# Design review: a nanobody against an HTH iclR-type domain-containing protein from Opitutae

Met96 stands out on this target: a greasy side chain on a helix, met in the starting design by Tyr33, Ala50, Leu52 and Asp59 of the binder. Around it lie Ala92, Thr95, Ala99 and Ser100. Nearby loops add charge, with Asp102, Glu124 and Glu126 negative and Arg232 positive. Phe238 and Gln245 sit on other helices.

The target is an HTH iclR-type domain-containing protein from Opitutae, and the sequence shown may be only one domain of it. The binder is a nanobody, numbered sequentially along the chain shown. Structures and binding effects here are all computed: sensible estimates, not measurements.

Target: MEIKCSSDRVEASAPALERGLRLLQLLEGHSSMSLDQISRQLETPKASTLRLLATLEQMGIVRKIPEKRYQALFRLQPLQSPIERFRDSLKARMTMLVASTDCTVEWYEPTCDGMQLIHQTNPETELCVQARPGFLRDWHTELEAVICVGHAFASQAPPLKKSQHYTANGILCPIDREEIQKRIRHAKSQQTAYDLPFNSNGVRRFAAAAFDPDDLSFLGVLAVAEVYHFSRANEPEFIIQSLTQTLKQ

Starting binder, the first reference: QVQLQESGGGLVQAGGSLRLSCTASGRTDRTKYMGWFRQAPGKDREFVAAILPEEGITDNAGSVKGRFTISRDNAKNTVYLQMNSLKPEDTAVYYCAAKLRPVTYDDPRRFYWGQGTQVTVSS

The predicted pose of the binder on its target:
């Protein structure tokens, strides 16, 4: 990234600050540069250039290396948005959660149309849930764990008057309006939900709401997607505790 | 199958340090997750720290973050829990846990547990 000025050359209010930042940007593009090279490219006398370098070296931003050369230790970069920082911080944690649960781990973010799968990490098991990034769980079709948490916290979620769930026999049934509200209130109080017994694909999902650590705004839903087997299913409390621990980091 | 042996527990004053060790034997080539859990009297077993030995990824419970460090020596099939700035509330039996890469004859969700080692922090 480069620092831009107006189309005409306009002297900065603090020319030394501008030159120092341009020096750092210049060094970023090279493994190292000599004083002469820097002075020439900055169009700044060697004495002034040396003072800038001395200041940056004092600050630990630049270092001097053999042969009278200088190397940047930092670069200018736009700050990541809060959601981008959160996504990056979550990747290693999702890998850990997969290892502890042997289940697919999914990260969803709210949209106007539903909860969208952004990222997933798969286990090494022979049978696992494989969703596709970009997959959308719409707000209305099925009140499964991710959507339930979404309705509890996402401002994008419309009011929910009708929905469906799968019974243990695999039959798709309407959910009573009172039961819909009960499930959403429960998810709001617990910040979690999970499928009872499973959703449309024989998957039991466990979902937990994630919040920005600084402003506590809702960011999305972390989910564990278990291929359900009646004799080998995890205890729900184990998975919920694992999700909660993962998000508290 | 894998067997886990903990060591390094004991009695220590508040503010002190201990290092726990957990050595794995048996099918150690398939160990993908190793961690520490603890259980104080009358309380549920709780997560403390974990490491993925191959990846080097670590995780710590919030209550011990900044005080406890998990590390590994893959050549010795051993993980360590360095516990610093110990508090009386850290008093518990500490258990090593592991999970293996799945094979068809094993339950892929099974944790393997050590016998536990007592850590007591006196005020």
């Amino acid at each position: 990234m480069e620092i831009k000025c107006s189309s005409d050359r306009v002297e900065a209010s603090a020319p030394a600050l501008e030159r120092g930042l341009r020096l750092l940007q210049l060094l970023e593009g090279h493994s190292s540069m000599s004083l002469d090279q820097i002075s020439r490219q900055l169009e700044t006398p060697k004495a002034s250039t040396l003072r800038l370098l001395a200041t940056l070296e004092q600050m630990g931003i630049v270092r001097k290396i053999p042969e009278k050369r200088y190397q940047a230790l930092f670069r200018l970069q736009p700050l990541q948005s809060p959601i981008e920082r959160f996504r990056d911080s979550l990747k290693a944690r999702m890998t850990m959660l997969v290892a502890s649960t042997d289940c697919t781990v999914e990260w969803y973010e709210p949209t106007c149309d539903g909860m969208q799968l952004i990222h997933q990490t798969n286990p090494e098991t022979e049978l696992c849930v494989q969703a596709r990034p970009g997959f959308l769980r719409d707000w209305h079709t099925e009140l499964e764990a991710v959507i339930c948490v979404g309705h509890a916290f996402a401002s994008q979620a419309p009011p929910l008057k009708k929905s469906q769930h799968y019974t243990a026999n695999g039959i798709l049934c309407p959910i009573d309006r009172e039961e819909i509200q009960k499930r959403i209130r429960h998810a709001k109080s617990q910040q979690t939900a999970y499928d009872l017994p499973f959703n449309s694909n024989g998957v039991r999902r466990f979902a937990a709401a994630a919040f920005d650590p600084d402003d506590l705004s809702f960011l999305g839903v972390l989910a564990v997607a278990e291929v359900y087997h009646f004799s080998r299913a995890n205890e729900p409390e184990f998975i919920i505790q694992s999700l909660t621990q993962t998000l508290k980091q | 199958q894998v067997q886990l042996q903990e060591s390094g527990g004991g009695l220590v004053q508040a503010g002190g340090s201990l290092r726990l060790s957990c050595t794995a034997s048996g099918r150690t080539d398939r160990t993908k997750y190793m961690g520490w859990f603890r259980q104080a009297p009358g309380k549920d077993r709780e997560f403390v720290a974990a490491i993925l030995p191959e990846e080097g990824i670590t995780d710590n419970a919030g209550s011990v973050k900044g005080r406890f460090t998990i590390s590994r020596d893959n050549a010795k099939n051993t993980v360590y829990l360095q516990m610093n700035s110990l508090k009386p509330e850290d008093t518990a039996v500490y258990y090593c846990a592991a999970k293996l890469r799945p094979v068809t004859y094993d339950d892929p969700r099974r944790f393997y547990w050590g016998q536990g080692t007592q850590v007591t922090v006196s005020s």

## 1. CDR2 and CDR3, four positions

The Asp59→Tyr + Lys99→Ser + Thr104→Asn + Phe111→Thr mutation is predicted to compromise affinity for the target severely. The reference stayed in place. In it, Asp59 hydrogen-bonded to Gln249, Lys99 paired with Asp102 and bonded to the backbone of Ser100, and Phe111 packed against Phe238; Thr104 only grazed Glu126. The variant gave no dependable placement, so its new contacts cannot be read. One likely contributor is Ser99, which has no positive charge to offer Asp102.

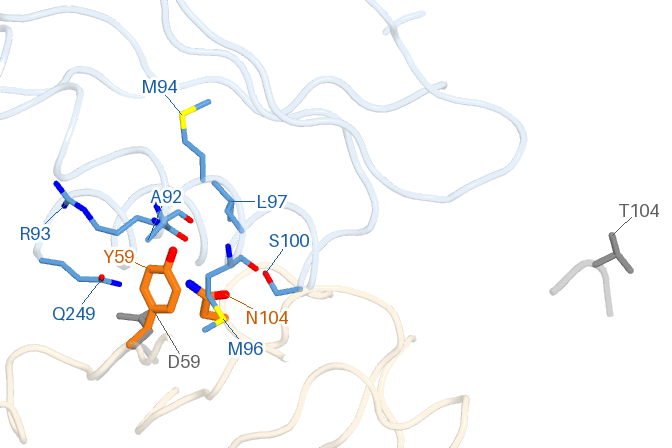
Asp59→Tyr and Thr104→Asn near target residues Met96, Ser100 and Gln249, with the old side chains gray, the new ones orange and the target blue; the variant is laid onto the earlier design's pose. Throughout, dashed lines are the polar contacts of just the one model drawn; a bond that most other predictions lack is treated as absent in the text.

## 2. CDR2 and the end of CDR3

With Ile51→Gln + Phe111→Tyr, the predicted association of this binder with the target seems to deteriorate sharply, and the reference was kept. Ile51 had made only slight contact with Met96, while Phe111 packed on Phe238. Tyrosine keeps the aromatic ring and adds a hydroxyl; glutamine swaps a greasy side chain for a polar one. No trustworthy interface emerged for the pair, and the earlier contacts do not explain so large a drop.

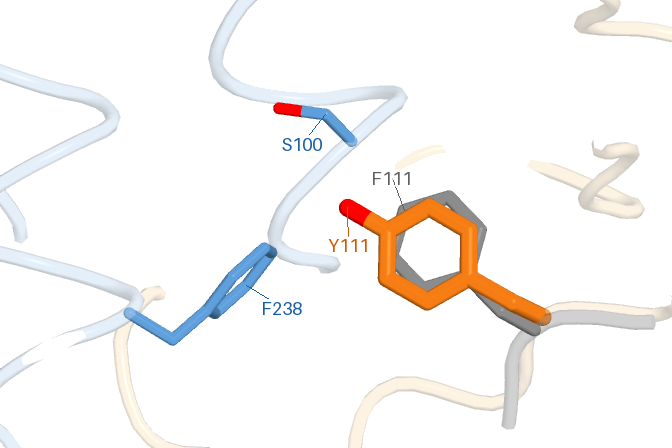
Phe111→Tyr beside target residues Ser100 and Phe238, with the variant laid onto the earlier design's pose.

## 3. Two basic residues of CDR3

Taken alone, the Lys99→Thr + Arg109→Asn variant may well bind the target far less tightly than the reference, according to the prediction, so it was not carried forward. Lys99 had held Asp102 through a salt bridge and bonded to the backbone of Ser100. Arg109's side chain had bonded to the backbone of Arg232 and packed on Asn234. The replacement contacts could not be resolved. Losing the charge opposite Asp102 is a plausible cause, though the two substitutions were not separated.

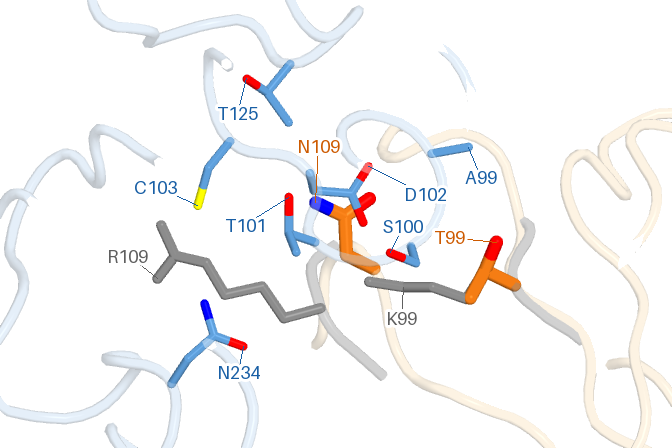
Lys99→Thr and Arg109→Asn near target residues Ser100, Asp102 and Asn234, with the variant laid onto the earlier design's pose.

## 4. CDR2 and CDR3, one position each

Ala50→Ile + Arg109→Leu: probably a much worse binder, by prediction, and the reference stood. Ala50 is a small residue resting against Met96, and isoleucine is considerably bulkier. Arg109 had reached the backbone of Arg232, a hydrogen bond that leucine's side chain cannot make. That loss may have contributed, but the variant's interface was too uncertain to inspect, and neither substitution can be blamed alone.

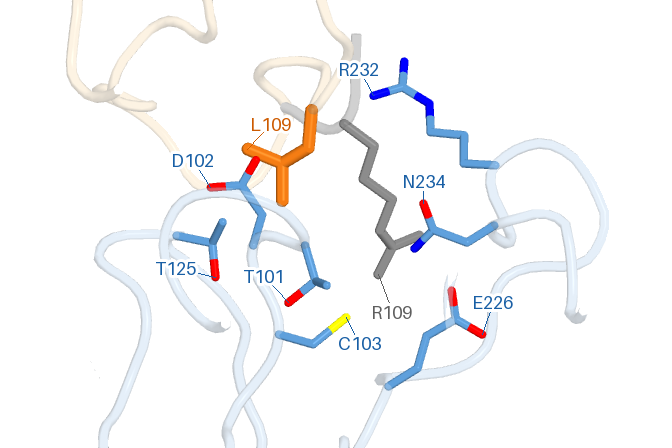
Arg109→Leu near target residues Asp102, Arg232 and Asn234, with the variant laid onto the earlier design's pose.

## 5. CDR2 and three CDR3 positions

Carrying Thr58→Asn + Asp107→Glu + Pro108→Arg + Phe111→Asp, the binder is probably far weaker than the reference, as modelled, and the reference remained. Thr58, Asp107 and Pro108 had made only marginal contacts: Thr58 with Met96, Asp107 with Arg232, and Pro108 with Asp102, Thr125 and Arg232. Phe111 did more, packing on Phe238. Aspartate there replaces an aromatic ring with a charge, which probably suits Phe238 poorly. The new arrangement itself could not be determined.

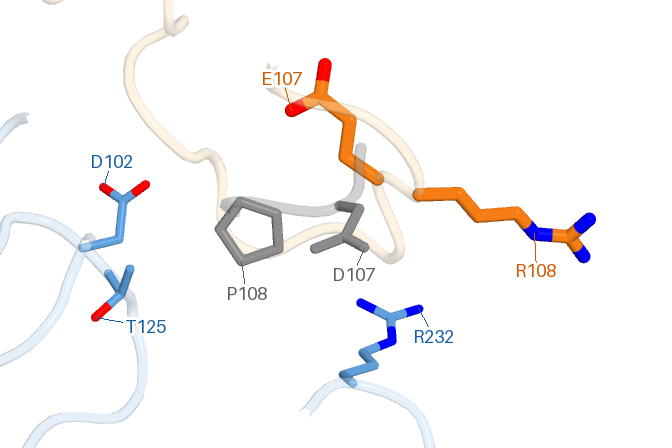
Asp107→Glu and Pro108→Arg near target residues Asp102, Thr125 and Arg232, with the variant laid onto the earlier design's pose.

## 6. One position in each CDR

Swapped into the reference, the Lys32→Ile + Leu52→Phe + Arg101→Ile change is predicted to impair binding to the target badly. The reference was retained. Lys32 had packed on Ala99 and paired with Asp102, Leu52 had covered Thr95, Met96 and Ala99, and Arg101 had formed a salt bridge with Glu124. Isoleucine at 101 cannot answer Glu124's charge, which may account for part of the loss. No firm pose was available to show what the new side chains touched.

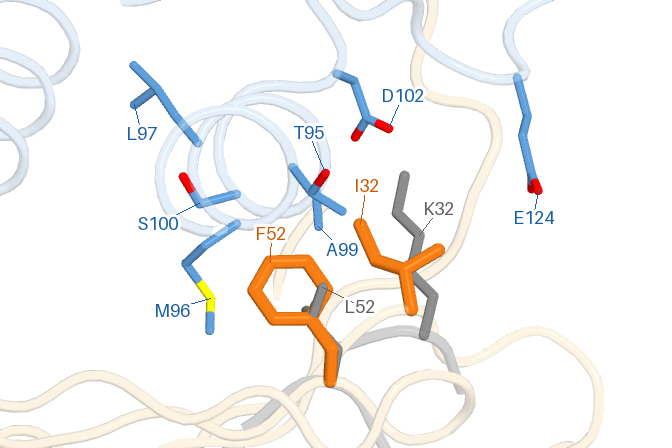
Lys32→Ile and Leu52→Phe near target residues Met96, Ala99 and Asp102, with the variant laid onto the earlier design's pose.

## 7. Another position in each CDR

The Lys32→Gly + Ile57→Glu + Phe111→Tyr mutation is predicted to compromise affinity for the target heavily, leaving the reference unchanged. Lys32 had contacted Ala99 and Asp102, Ile57 had packed on Ala92 and Thr95, and Phe111 on Phe238. Glutamate at 57 puts a negative charge where a greasy side chain had met Ala92, a probable handicap. Its actual position remained unclear, and the three effects cannot be separated.

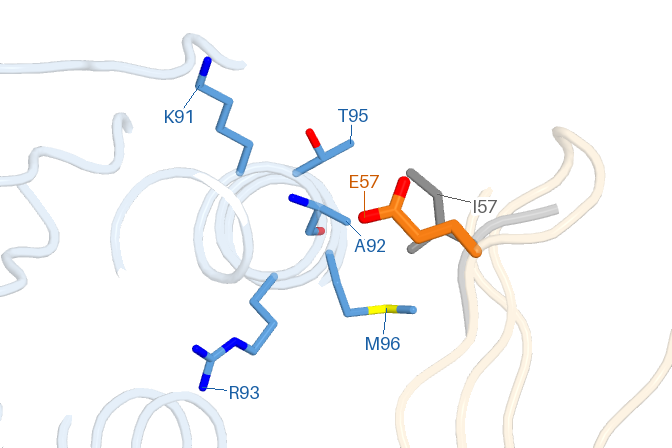
Ile57→Glu near target residues Ala92, Thr95 and Met96, with the variant laid onto the earlier design's pose.

## 8. CDR1 and the middle of CDR3

With Thr31→Ile + Val103→Ile + Tyr105→Gly + Asp107→Ala, the predicted association of this binder with the target seems to hold, about level with the reference, which was kept. Thr31, Val103 and Tyr105 had no lasting contact with the target, and Asp107 only brushed Arg232. Afterwards Gly105 lightly met Glu126 and Ala107 touched nothing steadily. With so little at stake in these contacts, an even result is unsurprising.

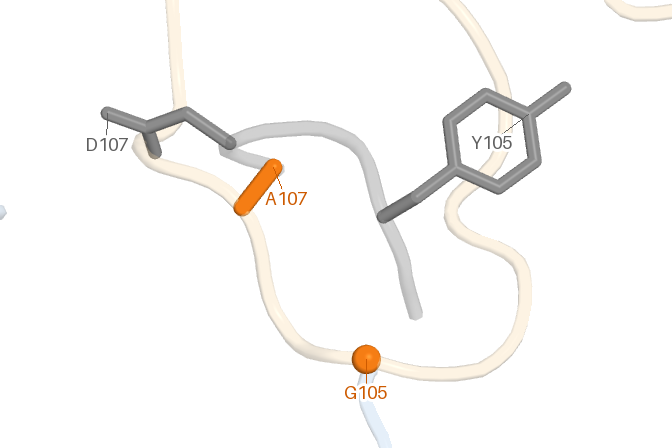
Tyr105→Gly and Asp107→Ala, with the old binder laid onto the new pose and no target residue close enough to be drawn.

## 9. CDR2 and CDR3, two positions each

Taken alone, the Leu52→Val + Asp59→Leu + Asp107→Tyr + Arg109→Lys variant may well bind the target far less tightly than the reference, in the model's estimate. It was set aside. Leu52 had packed on Thr95, Met96 and Ala99; Asp59 had bonded to Gln249; Arg109 had bonded to the backbone of Arg232; Asp107 had contributed little. Valine is smaller than leucine and may cover the helix less well. The variant's own contacts were not reliably defined.

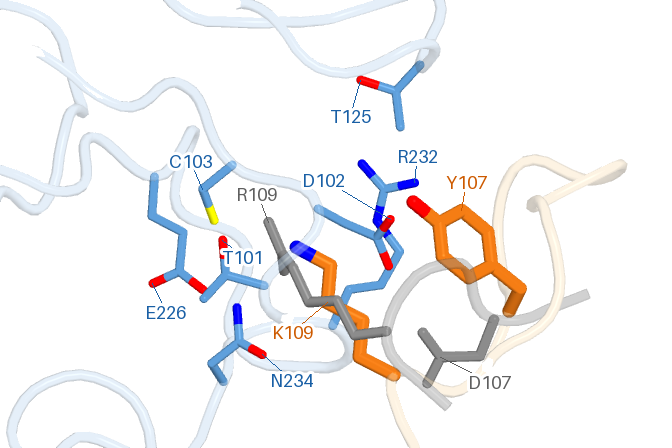
Asp107→Tyr and Arg109→Lys near target residues Asp102, Arg232 and Asn234.

## 10. All three CDRs

Thr31→Ile + Tyr33→Met + Glu54→Asp + Asp106→Leu: probably a much worse binder, as predicted, so the reference continued. Thr31 and Glu54 had no steady partner on the target, and Asp106 barely reached Arg232. Tyr33 was the substantial contact, lying against Met96, Ala99 and Ser100. Methionine is greasy but lacks the aromatic ring, a likely though unisolated weakness. No settled interface was predicted.

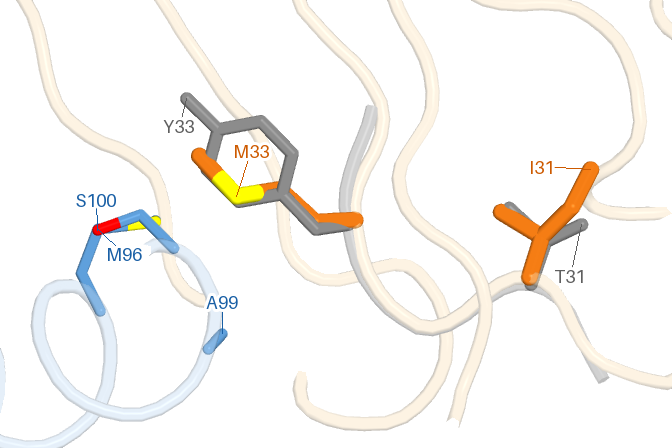
Thr31→Ile and Tyr33→Met near target residues Met96, Ala99 and Ser100.

## 11. CDR1 and CDR3, one position each

Carrying Lys32→Arg + Arg109→Asn, the binder is probably far stronger than the reference, by prediction, and it became the new reference. Arg32 still packed on Ala99 but no longer paired with Asp102. Asn109 packed on Asp102 and Arg232, and its side chain kept the hydrogen bond to the backbone of Arg232. Phe111 also gained packing on Ser100. Removing a positive charge beside Arg232 may have helped. Asn109 had failed earlier alongside Thr99, which points suspicion there at the loss of Lys99.

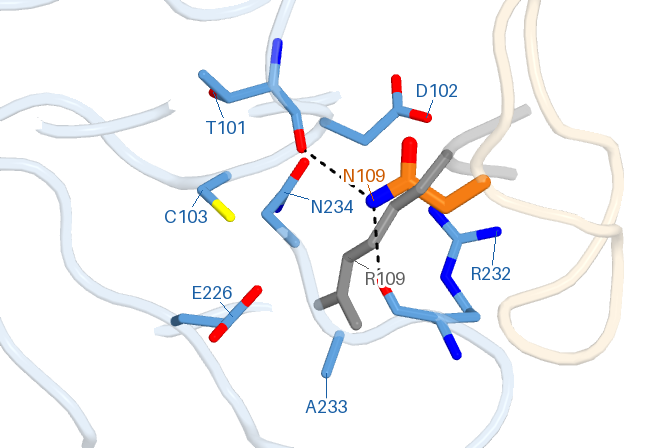
Arg109→Asn near target residues Asp102, Arg232 and Asn234.

## 12. All three CDRs, four positions

Swapped into the reference, the Tyr33→Asn + Leu52→Ile + Asp59→Ile + Tyr105→Asp change is predicted to impair binding to the target severely, and was not adopted. Tyr33 had packed on Met96, Ala99 and Ser100, Leu52 on Thr95, Met96 and Ala99, and Tyr105 on Leu127 and His229; Asp59 had bonded to Gln245. Asparagine gives up Tyr33's aromatic surface, a probable cost against Met96. The variant's placement was too doubtful to say more.

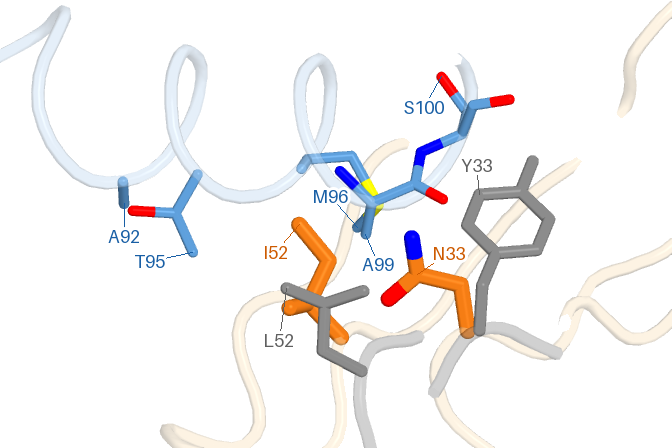
Tyr33→Asn and Leu52→Ile near target residues Thr95, Met96 and Ala99, with the variant laid onto the earlier design's pose.

## 13. CDR1 and three neighbors in CDR3

The Thr31→Ile + Thr104→Ser + Tyr105→Phe + Asp106→Tyr mutation is predicted to boost affinity for the target clearly, and it became the reference. Ile31 still touched nothing steadily. Ser104 gained a hydrogen bond to Glu126. Phe105 kept Leu127 and His229, added packing on Val227 and Arg232, and made backbone hydrogen bonds to Glu126 and Arg232. Tyr106 made only light contacts. The wider greasy contact at 105 probably helped, but credit belongs to the group.

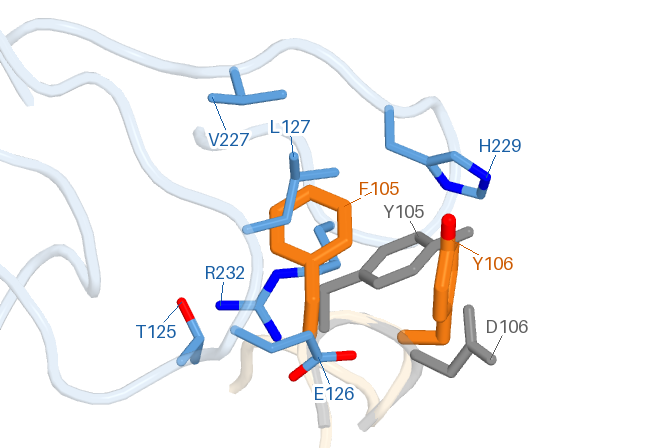
Tyr105→Phe and Asp106→Tyr near target residues Glu126, Leu127, His229 and Arg232.

## 14. CDR2 and CDR3, three positions

With Ile57→Glu + Thr58→Asn + Tyr106→Asn, the predicted association of this binder with the target seems to deteriorate greatly, so the reference was kept. Here the new contacts were visible. Glu57 held Ala92 but lost Thr95, Asn58 still skimmed Met96, and Asn106 kept only a faint touch on Arg232. Elsewhere, Ala50 came away from Met96, Asp59 exchanged its bond to Gln245 for packing on Met96, and Lys99 lost its salt bridge with Asp102. A charge at 57 is again a likely irritant.

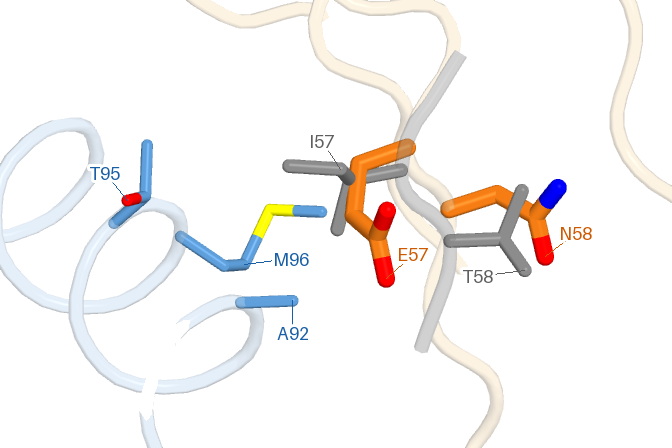
Ile57→Glu and Thr58→Asn near target residues Ala92, Thr95 and Met96.

## 15. CDR2 and two CDR3 neighbors

Taken alone, the Asp59→Gly + Val103→Arg + Ser104→Thr variant may well bind the target more tightly than the reference, a plain predicted gain, and it replaced the reference. Asp59's hydrogen bonds to Gln245 and Gln249 gave way to light contact by Gly59 with Met96 and Gln249. Thr104 lost the bond to Glu126, which Arg103 still only grazed. Framework Lys65 gained a side-chain bond to the backbone of Gln249. Arg103's positive charge near Glu126 may help, but the contributions remain unseparated.

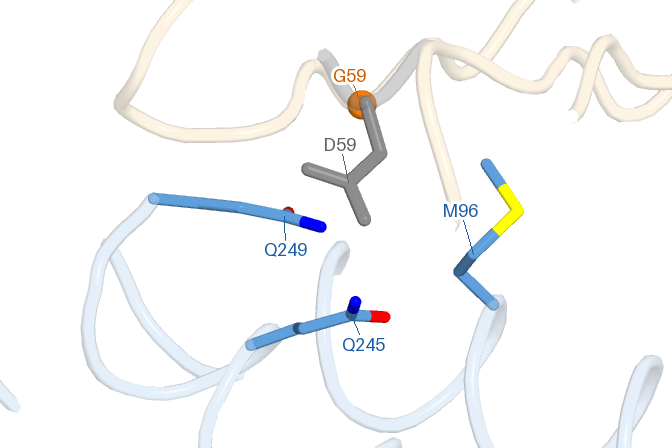
Asp59→Gly near target residues Met96, Gln245 and Gln249.

## The best design

The last variant is the overall best, predicted to bind far better than the starting design. It carries Ile31, Arg32, Gly59, Arg103, Phe105, Tyr106 and Asn109, with Thr104 as at the start.

Final binder: QVQLQESGGGLVQAGGSLRLSCTASGRTDRIRYMGWFRQAPGKDREFVAAILPEEGITGNAGSVKGRFTISRDNAKNTVYLQMNSLKPEDTAVYYCAAKLRPRTFYDPNRFYWGQGTQVTVSS

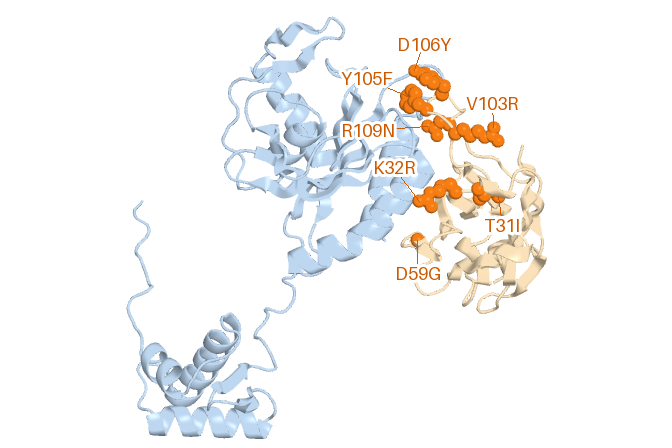
The whole final complex, with the target pale blue, the binder pale orange and the side chains that differ from the start shown as orange spheres.

## What this target wants from a binder

The predictions favor a greasy, well-fitted surface over the helix around Met96: aromatic Tyr33, small Ala50, Leu52 and Ile57. Every change tried at these positions came with a large predicted loss, always in company, so the individual costs are uncertain. Glutamate at 57 is best avoided, having accompanied two such losses.

They also favor positive charge at Lys99, facing Asp102, and at Arg101, facing Glu124. Position 32 accepted arginine even without its salt bridge. Position 109 favors asparagine, a compact polar residue beside Arg232; leucine and lysine there appeared only in losing combinations.

Phe111 should stay, facing Phe238 and Ser100, since threonine, tyrosine and aspartate all came with losses. Phenylalanine suits 105, against Leu127 and His229. Glycine is acceptable at 59, so the hydrogen bonds of Asp59 look dispensable, whereas tyrosine, leucine and isoleucine there remain unproven.